User: How can a minibinder grip a surface where greasy side chains lie among charged ones, which are costly to strip of water? The target is the head completion protein from Enterobacterales.

Target sequence: MSLGFSGKDLEYQGAKIENTGEPFWPDLDLAEFQKQRKLPTQLEGDTVVQAVLAAMSNINERLADFVSDKKAQGFAHASELLGARCGEVNQHMAQYKNAVYALAKGDLLGEIVSIARVDSSASPKGTTGDEYESATRRALLVESAQAVRGILGMGRATVEVV

Starting binder: PSPEDRRRMKALVMIAEMIKYDYADAPEEIRRLIEDYLRRMQEAAARGDLREVTRLLRELIRRIEALLAQ

This is the structural model for those sequences.
């Protein structure tokens, strides 16, 4: 099955990314990623998939203790956790997706800037987009970390019924 | 343009597209500046002019920074 990327279209139907590494968390979706985190229209689908897979692995590792604790409490899937809901997606699932997609976009930006820099031999620092990339990537990484911390706070301190 | 040059120009245009999305809520002047530069970068990339694509992105970033400093 080939992956193509046009930024908004049917080519990504069935491009579900299964969370086999930690089934407690929901599967992810390339079309959902594009909707939530506007991506460049010419970005190759394989590159996007690899970025999401790497981000999933990272976030799953950061949340491993939280998941272990919730499984010990008898929960099998994040959808079973209490909290605010938006349709079929509860607060935990929404923050998980936010954490993964923000990290993936930050890593994609880093790769894009690296490709652009290859031609910057005239500048010792490599320069095109460098200042933009540094600030923007940092903001995305912070957003991902904040989403992780939000999930962890929900599990430790939150009494949903008051 | 070489295959590598095409990849580089594509990457430079992608950076400008990400800038456009990041500044979607910025003042109209900044949003219009980004749109103008993105269009000009795409036209230069279609001509295979890597030097011009690179120059336009650097100039765009510098001008955004200047407008935000006002």
């Amino acid at each position: 099955m080939s992956l193509g990327f046009s930024g908004k279209d049917l080519e990504y139907q069935g491009a579900k990314i299964e969370n086999t590494g930690e089934p407690f968390w929901p599967d992810l979706d390339l079309a959902e990623f594009q909707k939530q985190r506007k991506l460049p229209t010419q970005l190759e689908g394989d590159t996007v998939v690899q970025a999401v897979l790497a981000a999933m692995s990272n976030i799953n590792e950061r949340l491993a203790d939280f998941v272990s604790d919730k499984k010990a409490q008898g929960f099998a899937h994040a959808s079973e956790l209490l909290g605010a809901r938006c349709g079929e997606v509860n607060q935990h699932m929404a923050q998980y997706k936010n954490a993964v997609y923000a990290l993936a976009k930050g890593d994609l930006l880093g790769e894009i800037v690296s490709i652009a820099r290859v031609d910057s031999s005239a500048s010792p620092k490599g320069t095109t987009g460098d200042e933009y990339e540094s600030a923007t990537r940092r903001a995305l990484l912070v957003e991902s970390a904040q989403a992780v911390r939000g999930i962890l706070g929900m599990g430790r301190a939150t009494v949903e019924v008051v | 343009p070489s295959p590598e040059d095409r990849r580089r120009m594509k990457a430079l245009v992608m950076i400008a597209e990400m800038i456009k999305y990041d500044y979607a809520d910025a003042p109209e002047e900044i949003r219009r500046l980004i749109e103008d530069y993105l269009r000009r970068m795409q036209e230069a990339a279609a001509r295979g002019d890597l030097r011009e694509v690179t120059r336009l992105l650097r100039e765009l970033i510098r001008r955004i920074e200047a407008l935000l400093a006002q």

Model: It has to cover the nonpolar patches while leaving polar groups either paired or wet. Here the binder's first helix lies against the target's helical residues Ile112, Ile115 and Ala116 and its loop around Pro40, while the third helix reaches the target's Tyr132. All structures and binding changes here are computed predictions, not measurements. Each variant is compared with the reference, the best design so far.

User: Could leucine 12 to histidine, with aspartate 22 to serine, weaken the interaction?

Model: Unlikely; predicted binding stays similar. Both new side chains in the first helix keep the old contacts: His12 rests on the target's Ala116, and Ser22 hydrogen-bonds to its Tyr132. The starting design remains the reference.

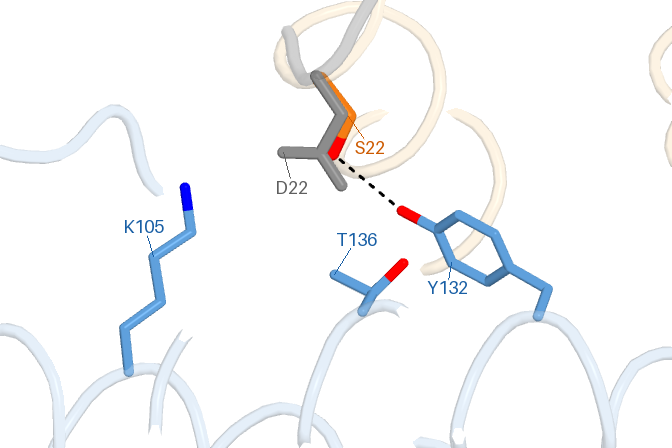
Aspartate 22 to serine near the target's Lys105, Tyr132 and Thr136, with the old side chain gray, the new one orange and target residues blue. The close-ups each come from a single predicted structure, whose polar contacts are dashed; only those that persist from model to model count as bonds in the text.

User: Would aspartate 22 to lysine, with leucine 57 to serine, disrupt binding?

Model: No, modelled binding looks undisturbed. Lys22 lies against the target's Tyr132 instead of hydrogen-bonding to it, and Ser57, in the third helix, gives up a marginal contact with the target's Thr128. That hydrogen bond seems dispensable in this design. Neither mutation is kept.

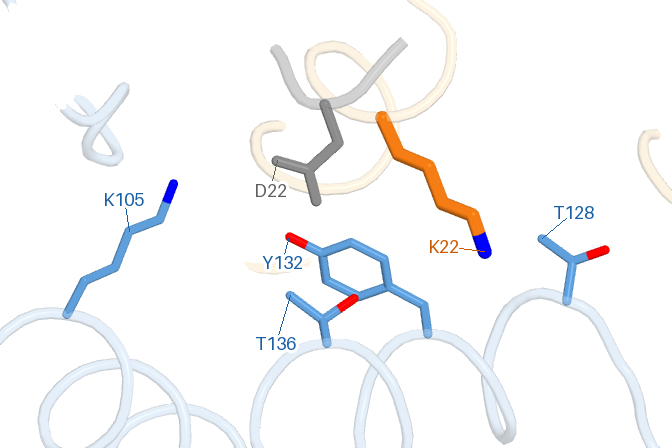
Aspartate 22 to lysine near the target's Lys105, Thr128 and Tyr132.

User: What does glutamate 17 to aspartate, with arginine 58 to methionine, do to binding?

Model: It weakens predicted binding, and the binder shifts. Glu17 hydrogen-bonds to the target's Thr41 and its backbone; Asp17, one carbon shorter, keeps only the contact with the target's Pro40. Met58, in the third helix, settles on the target's Thr128, which arginine only grazes. A charge left unpaired beside the loop may be the cost, but either mutation could be responsible.

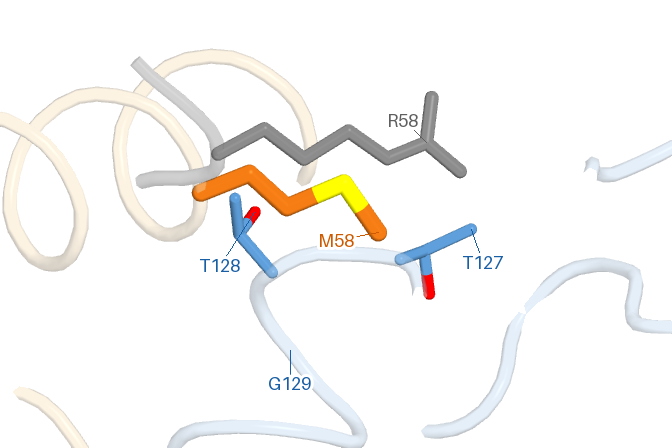
Arginine 58 to methionine beside the target's Thr127, Thr128 and Gly129.

User: Would arginine 8 to phenylalanine be considered an affinity-maturing change?

Model: No, it sharply erodes predicted affinity. Arg8, early in the first helix, lies against the target's Val118 and Asp119. With phenylalanine, no reliable bound arrangement emerges, so there are no new contacts to inspect. This partly polar edge may suit a flexible, charged side chain better than a rigid ring.

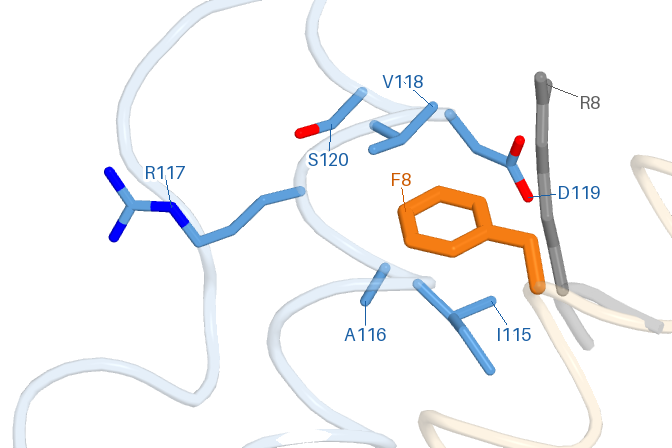
Arginine 8 to phenylalanine near the target's Ala116, Val118 and Asp119.

User: For arginine 8 to lysine, with glutamate 28 to proline, which way does binding move?

Model: Upward: predicted binding improves greatly. Lys8 only brushes the target from Ile115 to Asp119, and position 28, in the second helix, makes no lasting contact before or after. The gains lie elsewhere: the binder's Asp22 forms a salt bridge with the target's Lys105, Tyr21 meets the target's Pro40, and Glu17 hydrogen-bonds to its Gln42. Proline might steady the start of its helix, but the two effects cannot be separated. This variant becomes the reference.

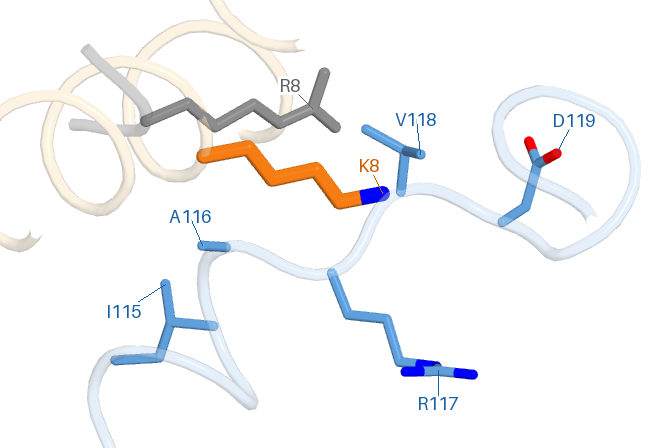
Arginine 8 to lysine beside the target's Ile115 to Asp119.

User: Could alanine 11 to leucine, with isoleucine 15 to methionine, weaken the interaction?

Model: Yes, it likely weakens it severely. In the reference, these first-helix residues fit against the target's nonpolar helix face, Ala11 on Ile115 and Ala116, and Ile15 on Ile112 and Val113. Leu11 now reaches the target's Thr47 and Glu111, and Met15 its Tyr132 and Glu133. The binder moves and loses the salt bridge to the target's Lys105, perhaps because extra bulk at position 11 pries the helices apart.

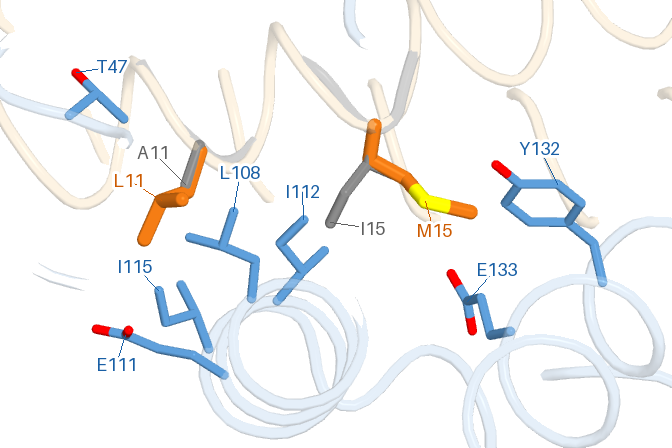
Alanine 11 to leucine and isoleucine 15 to methionine near the target's Glu111, Ile112, Ile115 and Tyr132, with the old binder overlaid on the new pose.

User: Would aspartate 25 to asparagine, with leucine 50 to proline, disrupt binding?

Model: Yes, binding is predicted to be badly disrupted. Asp25, in a binder loop, forms a salt bridge with the target's Lys38, which neutral asparagine cannot keep. Leu50 only skims the target's Val118, and Pro50 loses that touch, but proline could also distort the third helix. The bridge to the target's Lys105 disappears too. Either mutation might do the damage.

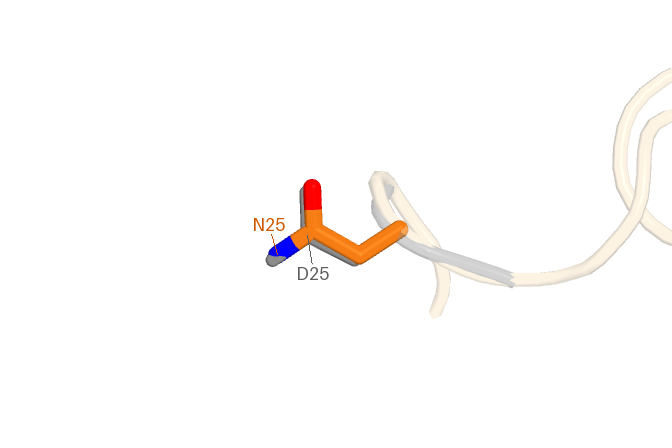
Aspartate 25 to asparagine, with the old binder overlaid on the new pose and no target residue near enough to draw.

User: What does alanine 11 to tyrosine, with leucine 50 to isoleucine, do to binding?

Model: It greatly weakens modelled binding. Tyr11 keeps alanine's contacts and adds the target's Ile112, while Ile50 makes no stable contact. However, the binder shifts: its Met14 leaves the target's Ile112, and its Tyr21 leaves the target's Leu39 and Pro40. Crowding at position 11 is again plausible, though not isolated.

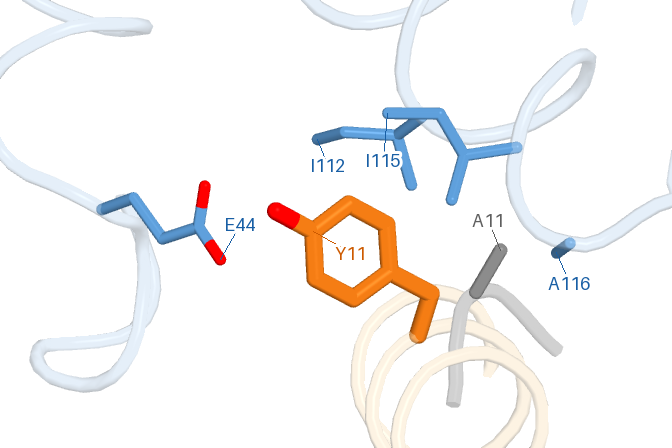
Alanine 11 to tyrosine against the target's Ile112, Ile115 and Ala116.

User: Would lysine 8 to leucine, with threonine 54 to valine, mature affinity?

Model: No, predicted affinity falls steeply, and the binder finds no convincing placement. Leucine removes the charge near the target's Asp119, and valine removes a hydroxyl from a third-helix residue resting on the target's Thr128. The result echoes phenylalanine at position 8, although valine may share the blame.

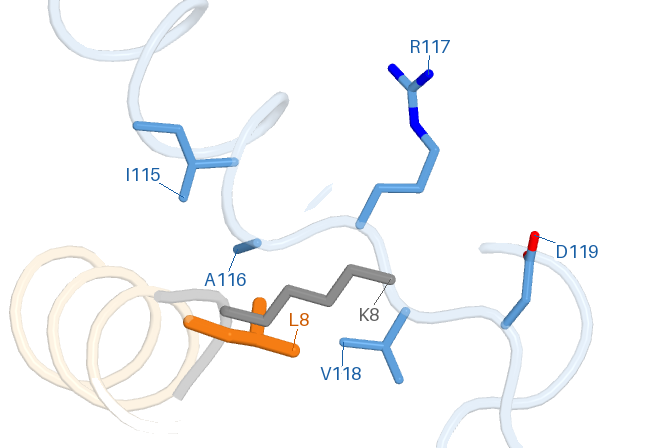
Lysine 8 to leucine near the target's Ile115 to Asp119.

User: For isoleucine 19 to tryptophan, with aspartate 22 to tyrosine, which way does binding move?

Model: Downward: computed binding deteriorates greatly. Trp19 keeps isoleucine's contact with the target's Tyr132, reaches its Gly129 and hydrogen-bonds to its Glu133. Tyr22, however, loses both the salt bridge to the target's Lys105 and the hydrogen bond to Tyr132. The bridge to the target's Lys38 also goes. Serine and lysine were tolerated at position 22 before the Lys105 bridge formed, so the cost may lie in losing it or in accommodating two large rings.

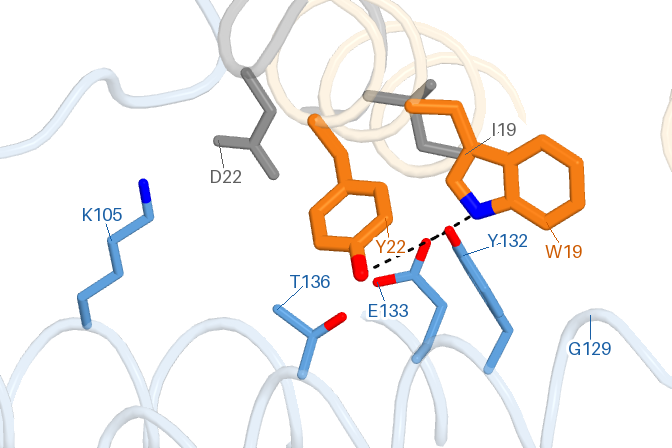
Isoleucine 19 to tryptophan and aspartate 22 to tyrosine near the target's Lys105, Tyr132 and Glu133.

User: Could tyrosine 21 to glutamine, with glutamate 65 to lysine, weaken the interaction?

Model: Yes, a large loss is expected. Tyr21, late in the first helix, covers the target's Lys38, Leu39 and Pro40, whereas Gln21 touches only Lys38. In the third helix, Lys65 turns a like-charge encounter with the target's Glu131 into a salt bridge. That looks favorable, so the missing ring is the likelier cause.

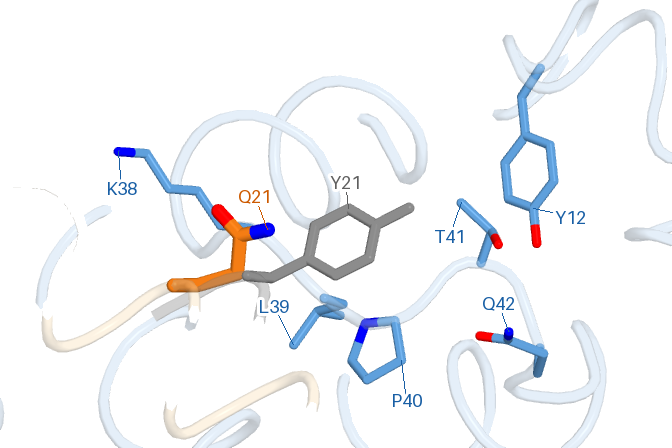
Tyrosine 21 to glutamine beside the target's Lys38, Leu39 and Pro40.

User: Would arginine 7 to tyrosine, with alanine 11 to isoleucine, disrupt binding?

Model: Yes, predicted binding suffers heavily, leaving no trustworthy complex. In the reference, Arg7 just grazes the target's Ile115, while Ala11 nestles against it. Leucine, tyrosine and isoleucine at position 11 all accompany large losses, suggesting little spare room, although each comes with a second mutation.

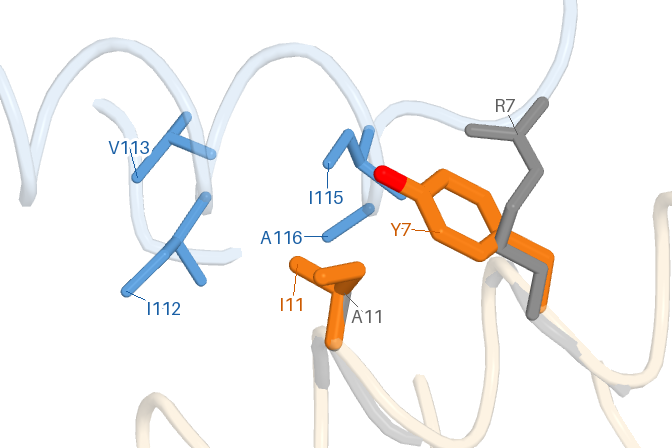
Arginine 7 to tyrosine and alanine 11 to isoleucine near the target's Ile112, Ile115 and Ala116, with the variant overlaid on the earlier pose.

User: What does isoleucine 61 to leucine do to binding?

Model: It weakens predicted binding. Ile61, in the third helix, touches the target's Gly129 and Tyr132; Leu61 keeps only Gly129. The two side chains are equally large, so isoleucine's branching near the backbone probably matters for meeting the ring.

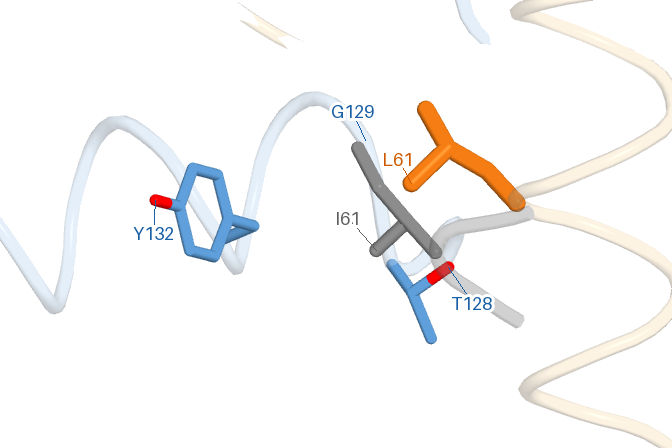
Isoleucine 61 to leucine beside the target's Thr128, Gly129 and Tyr132.

User: Would glutamate 17 to leucine be an affinity-maturing change?

Model: Yes, it raises predicted affinity. Glu17 rests on the target's Pro40 and hydrogen-bonds to its Gln42; Leu17 lies against both. Nonpolar contact without the cost of dehydrating a charge appears to outweigh the lost bond. That also fits the poorer aspartate variant, which keeps the charge but loses its partners. This becomes the reference.

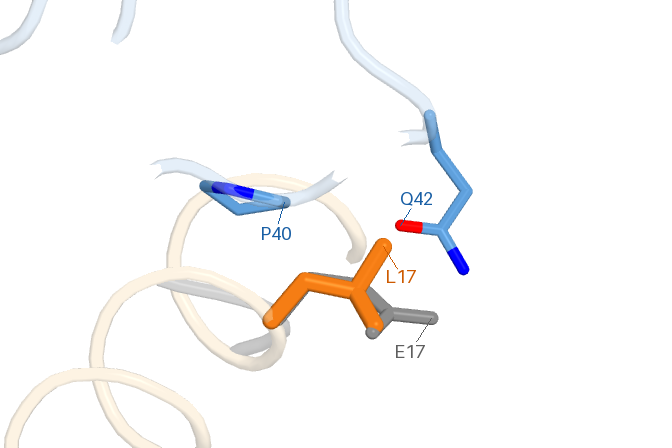
Glutamate 17 to leucine against the target's Pro40 and Gln42.

User: For methionine 18 to phenylalanine, with isoleucine 64 to valine, which way does binding move?

Model: Upward: modelled binding improves. Met18 touches the target's Pro40 and Leu109; Phe18 adds its Leu43, Lys105 and Ile112, apparently filling a mostly nonpolar hollow between loop and helix. The binder also gains contacts with the target's Met1, Leu3 and Thr41. Position 64, in the third helix, stays off the target, so the ring is the likelier contributor, though it is not tested alone. Both mutations enter the reference.

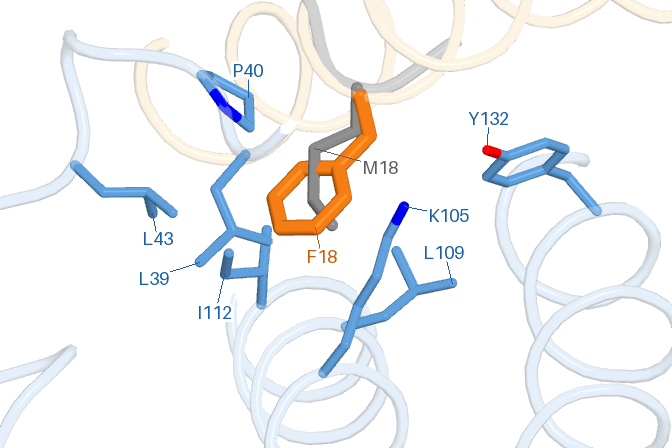
Methionine 18 to phenylalanine among the target's Pro40, Leu43, Lys105, Leu109 and Ile112.

User: Could lysine 8 to tyrosine weaken the interaction?

Model: Yes, it likely does. Both side chains touch the target's Ala116, but with tyrosine the binder's Leu12 loses that residue, its Met14 loses the target's Phe5, and its Ala46 loses a backbone hydrogen bond to the target's Met1. As with phenylalanine and leucine, an uncharged replacement seems a poor fit here. The reference stands.

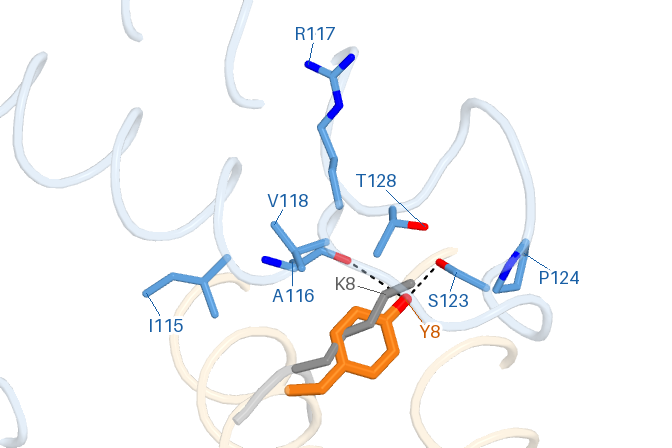
Lysine 8 to tyrosine near the target's Ala116, Arg117 and Val118.

User: Which design is best overall, and what does this target want?

Model: The best carries arginine 8 to lysine, glutamate 17 to leucine, methionine 18 to phenylalanine, glutamate 28 to proline and isoleucine 64 to valine. It is predicted to bind far better than the start, with a confidently modelled interface.

Final binder: PSPEDRRKMKALVMIALFIKYDYADAPPEIRRLIEDYLRRMQEAAARGDLREVTRLLRELIRRVEALLAQ

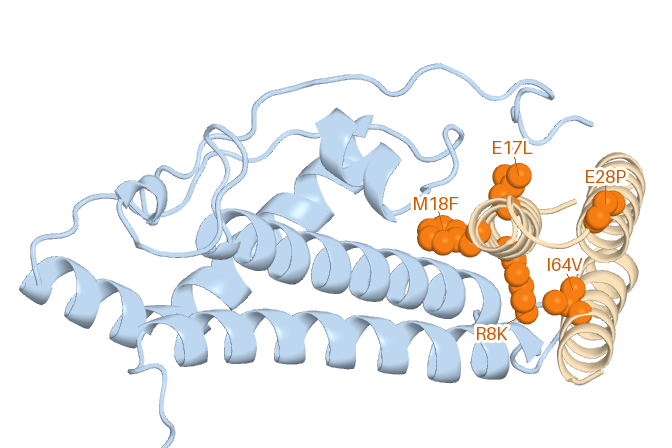
The whole final complex, with the target pale blue, the binder pale orange and side chains that differ from the start as orange spheres.

The predictions favor a nonpolar face on the binder's first helix: small Ala11 against the target's Ile115 and Ala116, Met14 and Ile15 around its Ile112, and aromatic Phe18 between its loop and helix. The binder's Leu17 and Tyr21 cover the target's Pro40 loop, while Ile19 and Ile61 meet the target's Tyr132.

Around that core, they favor lysine at binder position 8, and aspartates at 22 and 25 paired with the target's Lys105 and Lys38. They disfavor rings or leucine at 8 and leucine at 61. With less certainty, because those mutations come in pairs, they argue against bulk at 11, aspartate at 17, large rings at both 19 and 22, losing the ring at 21, and proline at 50.